# Side-chain replacements in an antibody Fv directed at a DUF11 protein

The target was a DUF11 domain-containing protein from Alcanivoracaceae, possibly a single domain of it. The site consisted mainly of β-strands and loops, with hydrophobic patches lying beside acidic residues.

Target sequence: MKFLAPLFVALGTTFASALAGAAPVIELNILAEKELVETSPEGEQVRRRVSAADAAPGEVIFYTLRYSNTGDEAARNVRIDNPVPDGTEYQADSAWGDNAEILFSIDGGTTYKGPANLTYETTNNQGRSEQRRAQPEQYNAVRWIVTEIPAGQQGSVGFSVVVQ

Starting Fv: VH: QVQLVQSGSELKKPGASVRISCKASGYSITHFDINWVRQAPGQGLEWMGWINRKTGKPTYAQAFTGRFVFSLDTSVNTAYLQINSLEAGDTAVYYCAREALLVIGGLAYWGQGTLVTVSS VL: QSALTQPPSASGSPGQSVTISCTGTSSDVGGIILVSWYQQHPGSAPKLIIYENNKRPSGVPDRFSGSKSGNTASLTVSGLQAEDEADYYCSSLGPGRRTVFGGGTKLTVL

Binder residues are marked HC (heavy chain) or LC (light chain), and unmarked residues belong to the target. Numbering is sequential along each chain and follows no antibody scheme. All structures and outcomes came from a structure prediction model rather than measurement, and real binding may differ.

Initially, CDR-H3 supplied hydrophobic packing through HC L101, HC L102 and HC I104. Target D86 formed salt bridges with HC R53 and LC R97, but also lay near two like charges, HC D33 and HC E99.

## The rim of the interface

The first mutant, HC N52→T with LC G31→L, left computed binding about unchanged and was not kept. HC N52 in CDR-H2 had only grazed N140, and neither new side chain made steady contact. The pose shifted, bringing LC I32 against I26.

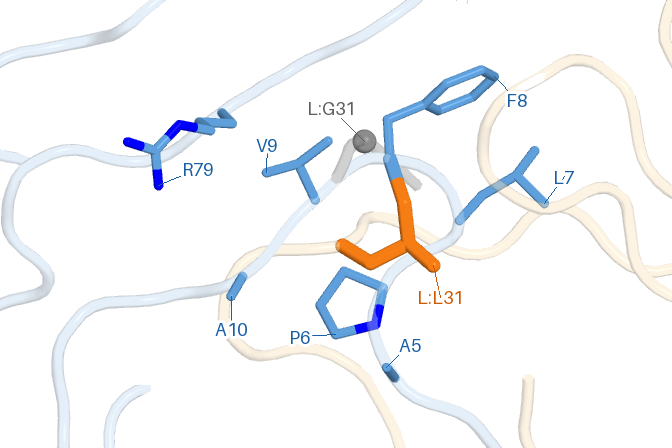
LC G31→L near target A5 to A10 and R79, with the old residue gray, the new one orange and the target blue. Here and below, any dashes link polar atoms that lie close in one sampled model; some don't hold up in repeat predictions, and the text doesn't count them.

Pairing HC H31→Y with LC G96→F was predicted to be severely damaging. In the parent, HC H31 in CDR-H1 shared a backbone hydrogen bond with G87 and rested on Q164, while LC G96 in CDR-L3 skimmed G108, G109 and T110. The mutant could not be placed reliably. Crowding by an aromatic ring was plausible, but neither replacement could be singled out.

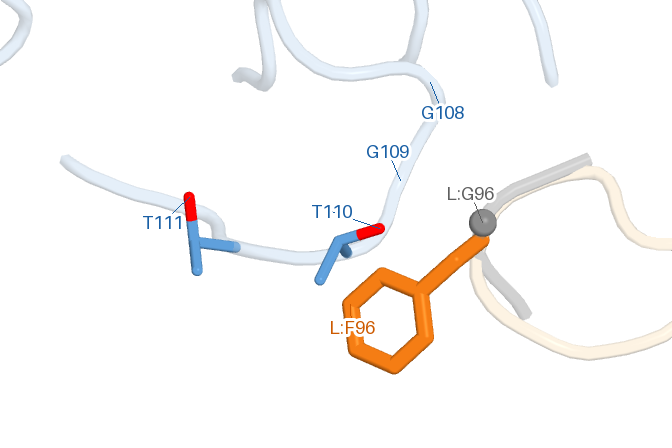
LC G96→F beside target G108 to T111, with the mutant laid onto the parent's pose.

## CDR-H3 and the I61 patch

With HC L102→W alone, computed binding went down sharply. The leucine had packed against D54 and I61, whereas the tryptophan mutant had no dependable pose. The indole may have been too large for this patch.

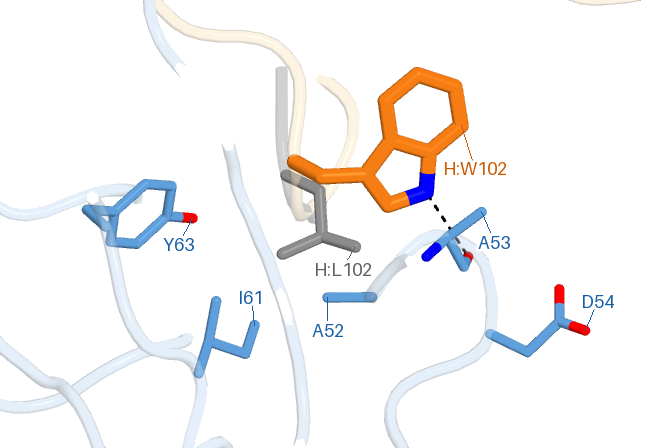
HC L102→W with target A52, A53, D54, I61 and Y63.

HC L102→F with LC S26→G was also predicted to be very damaging. The phenylalanine retained D54 and I61 and added A52, A53 and A55, while LC position 26 made no steady contact either way. The pose shifted, with HC R53 bonding to the T88 backbone and LC I33 reaching L7. Together with the tryptophan result, this suggested that a bulky ring disturbed the fit despite touching more residues.

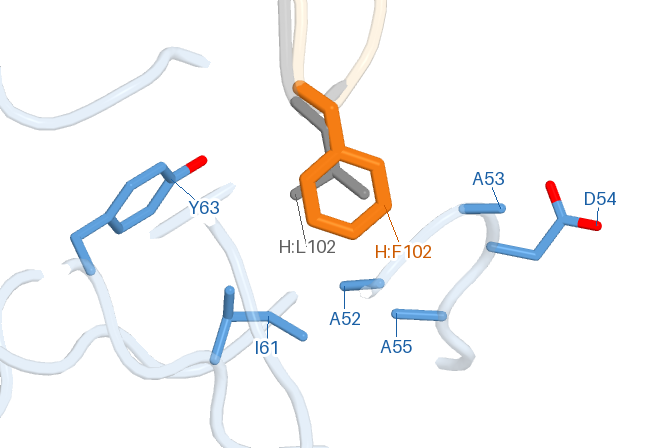
HC L102→F with target A52 to A55, I61 and Y63.

## The D86 loop and neighbouring strands

Computed binding went up with HC H31→R and LC I32→T, and this mutant became the parent. The arginine preserved the backbone bond to G87 but lost the packing on Q164, and the threonine in CDR-L1 lay against L28 as isoleucine had. The pose moved, but the contacts did not explain the gain or show which replacement produced it.

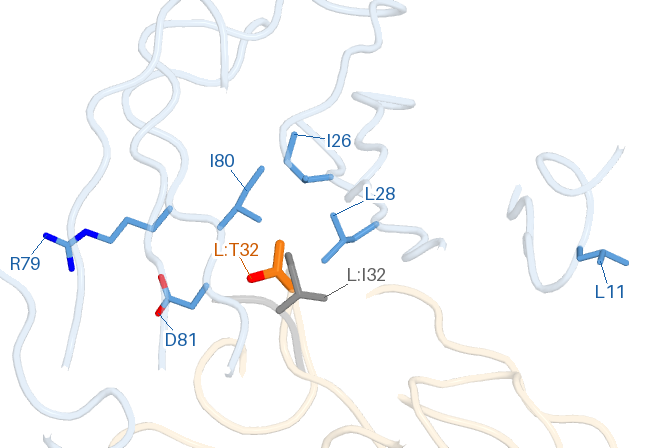
LC I32→T near target I26, L28 and R79 to D81.

HC E99→S, in CDR-H3, was predicted to be advantageous and was carried forward. Glutamate had held a negative charge close to D86, which the small, neutral serine only brushed. Relief of repulsion was the likely cause. Elsewhere, HC L102 gained A53, LC T32 and LC G96 bonded to the backbones of R79 and G109, respectively, and HC L101 left G87.

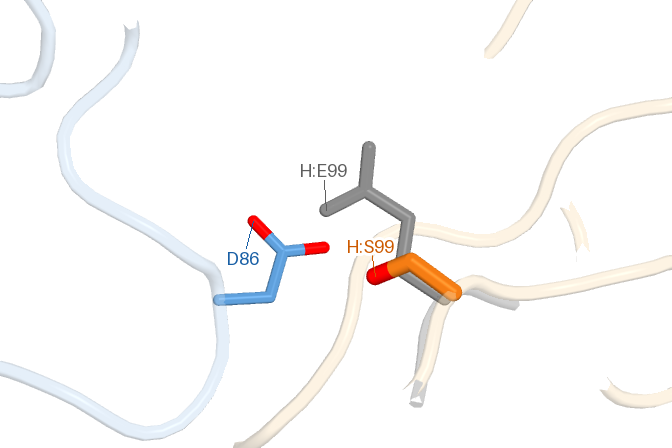
HC E99→S beside target D86.

Combining LC S26→F, LC D28→V and LC G30→F in CDR-L1 sent computed binding down, so the parent stood. None of the original residues had made steady contact. LC V28 now met I26, LC F30 grazed R79, and LC F26 found no partner. In the shifted pose, HC L101 regained G87 but LC T32 lost its bond to R79. The added hydrophobic contact apparently did not repay the disturbance of the loop.

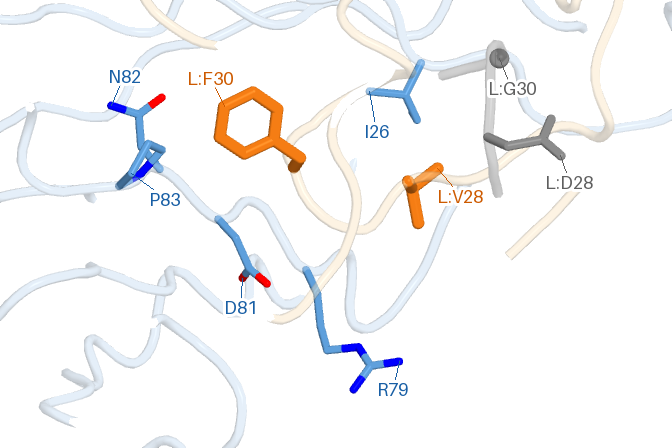
LC G30→F and LC D28→V near target I26, R79 and D81 to P83, with the parent laid onto the new pose.

The next mutant combined HC D33→S, HC T55→L and LC R97→F. Its computed binding went up, and all three were kept. HC S33 retained the backbone hydrogen bond to D86 and exchanged a like-charge approach for a further hydrogen bond. HC L55 in CDR-H2 reached D107, where threonine had made no steady contact. LC F97 gave up the arginine's salt bridge to D86 and spread across D81, N82, P83, G108, G109 and A141.

HC L101 returned to G87, while HC R53 stopped packing against D86 and the bonds from LC T32 and LC G96 were lost. Less repulsion and broader packing probably outweighed these losses, although no replacement was tested alone.

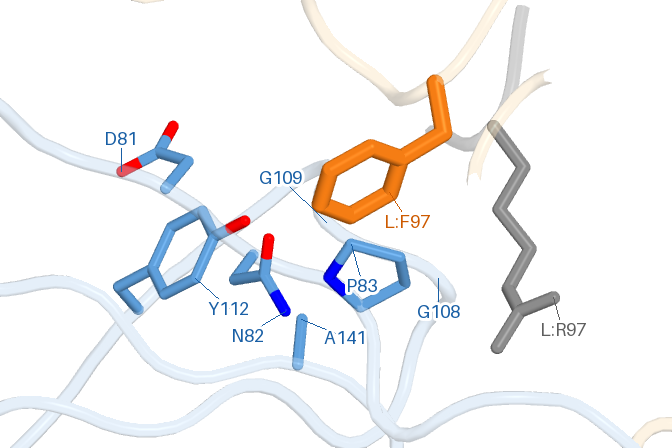
LC R97→F among target D81 to P83, G108, G109, Y112 and A141.

HC F32→S, in CDR-H1, was predicted to be damaging and was dropped. The ring had covered D86 and G87, but serine reached only D86. HC L101 also lost G87, and HC L102 lost I61. Hydrogen bonds appeared from HC S99 to D86, HC L101 to Y63 and LC T32 to R79, yet seemingly could not substitute for the packing.

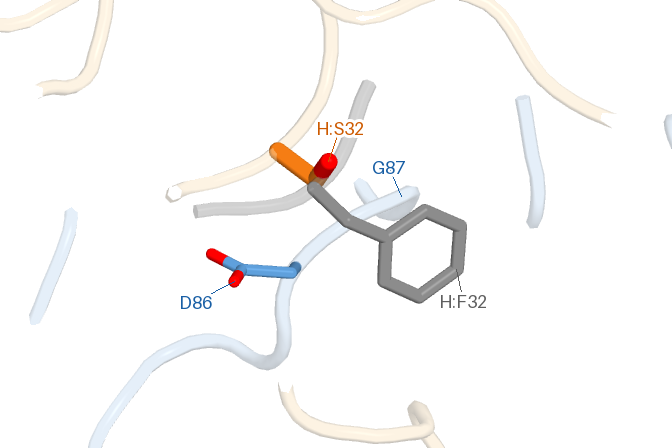
HC F32→S beside target D86 and G87.

## The P83 surface and the flanking CDR2 loops

LC N54→Q was predicted to be tolerated, and the parent was retained. Both amides only skimmed N29 from CDR-L2, so the extra length seemed to offer little. A new contact between HC L55 and G108 brought no evident benefit.

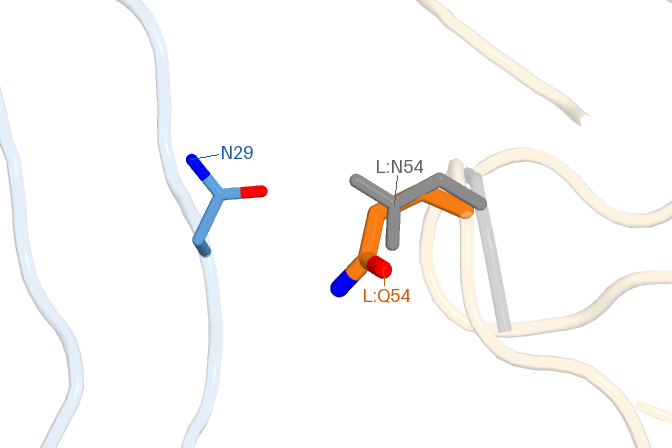
LC N54→Q beside target N29.

When HC I104→V, LC S26→P and LC F97→Y were combined, computed binding went down steeply. Isoleucine had spanned Y63, P83 and P85, whereas the shorter valine held only P83. The tyrosine hydrogen-bonded to Y112 but lost D81 and N82, and the proline, like the serine, made no steady contact.

HC L101 also lost A55 and V163, and HC L102 lost D54, although it gained a backbone bond to Y63 and HC L55 reached G108. Thinner packing across both CDR3 loops was a plausible cause, but an effect of proline on CDR-L1 could not be excluded.

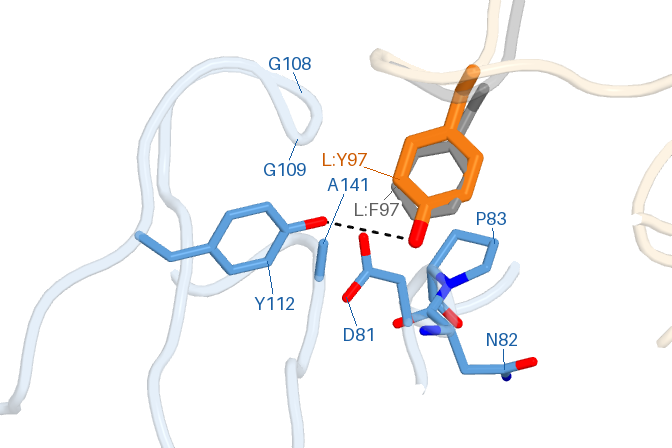
LC F97→Y among target D81 to P83, G108, G109, Y112 and A141.

HC R53→K made little difference to computed binding and was not adopted. The arginine's initial salt bridge to D86 was already absent from the parent, and lysine likewise had no stable partner.

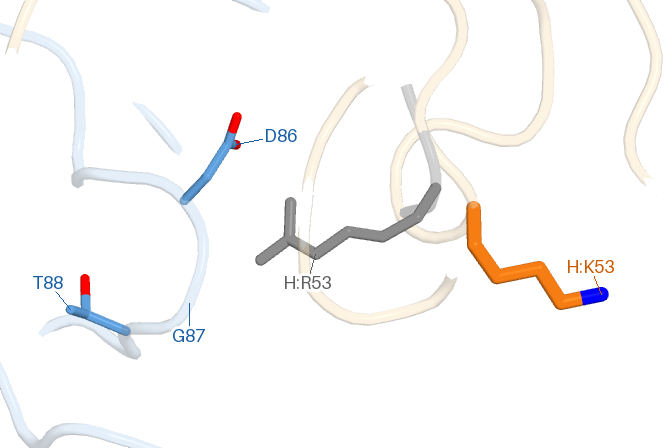
HC R53→K near target D86, G87 and T88.

Computed binding also held level with HC L55→I, leaving the parent in place. Isoleucine lost the leucine's contact with D107 and only brushed N140, while HC L101 left G87. The D107 contact therefore appeared to contribute little.

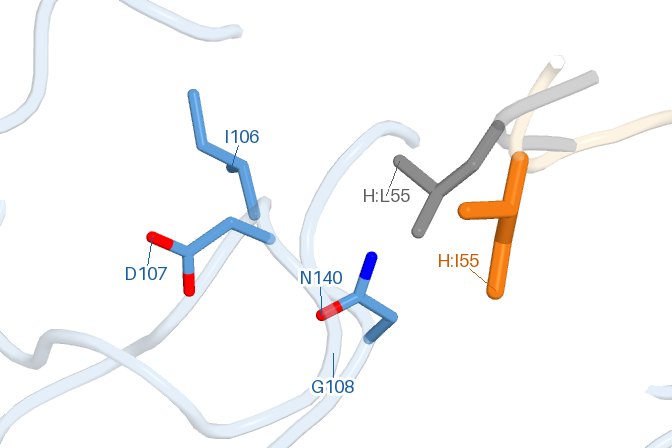
HC L55→I near target I106, D107, G108 and N140.

LC N54→S was predicted to be tolerated but was not kept. The faint contact with N29 disappeared, and HC L55 gained G108. As with glutamine, the result suggested a permissive position.

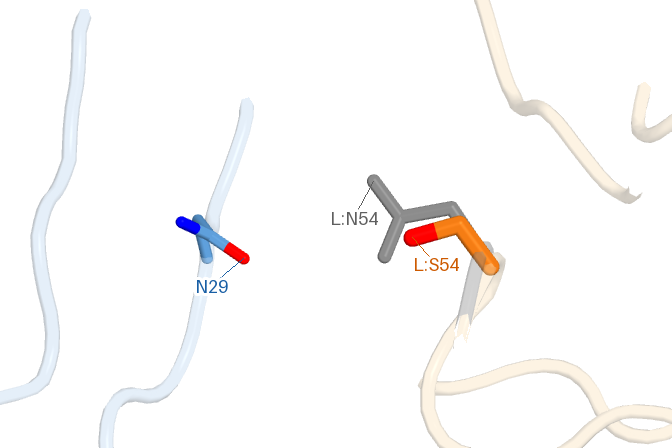
LC N54→S beside target N29.

## The whole interface

The best design carried HC H31→R, HC D33→S, HC T55→L, HC E99→S, LC I32→T and LC R97→F. Its computed binding was far above that of the starting Fv, and its interface was modelled with confidence.

Final Fv: VH: QVQLVQSGSELKKPGASVRISCKASGYSITRFSINWVRQAPGQGLEWMGWINRKLGKPTYAQAFTGRFVFSLDTSVNTAYLQINSLEAGDTAVYYCARSALLVIGGLAYWGQGTLVTVSS VL: QSALTQPPSASGSPGQSVTISCTGTSSDVGGTILVSWYQQHPGSAPKLIIYENNKRPSGVPDRFSGSKSGNTASLTVSGLQAEDEADYYCSSLGPGFRTVFGGGTKLTVL

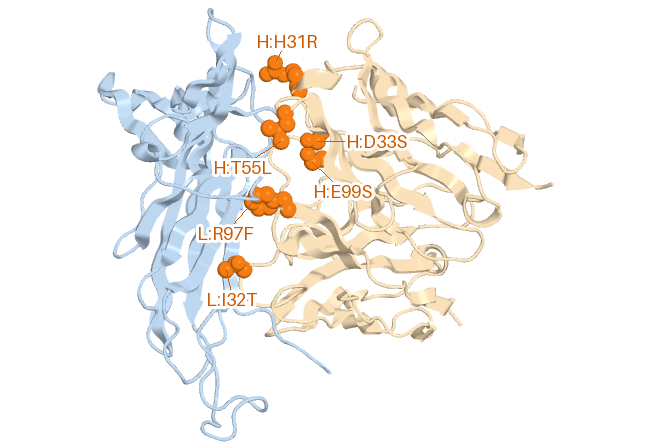
The final complex, with the target pale blue, the binder pale orange and side chains that differ from the start as orange spheres.

The predictions favored an aliphatic CDR-H3, with HC L101 on A55, G87 and V163, HC L102 on A52, D54 and I61, and HC I104 on Y63, P83 and P85. Phenylalanine suited HC 32 over D86 and G87 and, within a combined change, LC 97 beside P83. Near D86, small neutral serines were preferred to acids at HC 99 and probably HC 33. At the edges, HC R31 held G87 and Q164, LC T32 met L28, and LC L34 and LC K55 engaged I30. HC 53, HC 55 and LC 54 accepted conservative replacements.

The predictions argued against negative charge near D86, aromatic bulk at HC 102 and removal of the ring at HC 32. Less certainly, because the replacements came in groups, they also disfavored shortening HC I104 and loading CDR-L1 with large hydrophobic residues.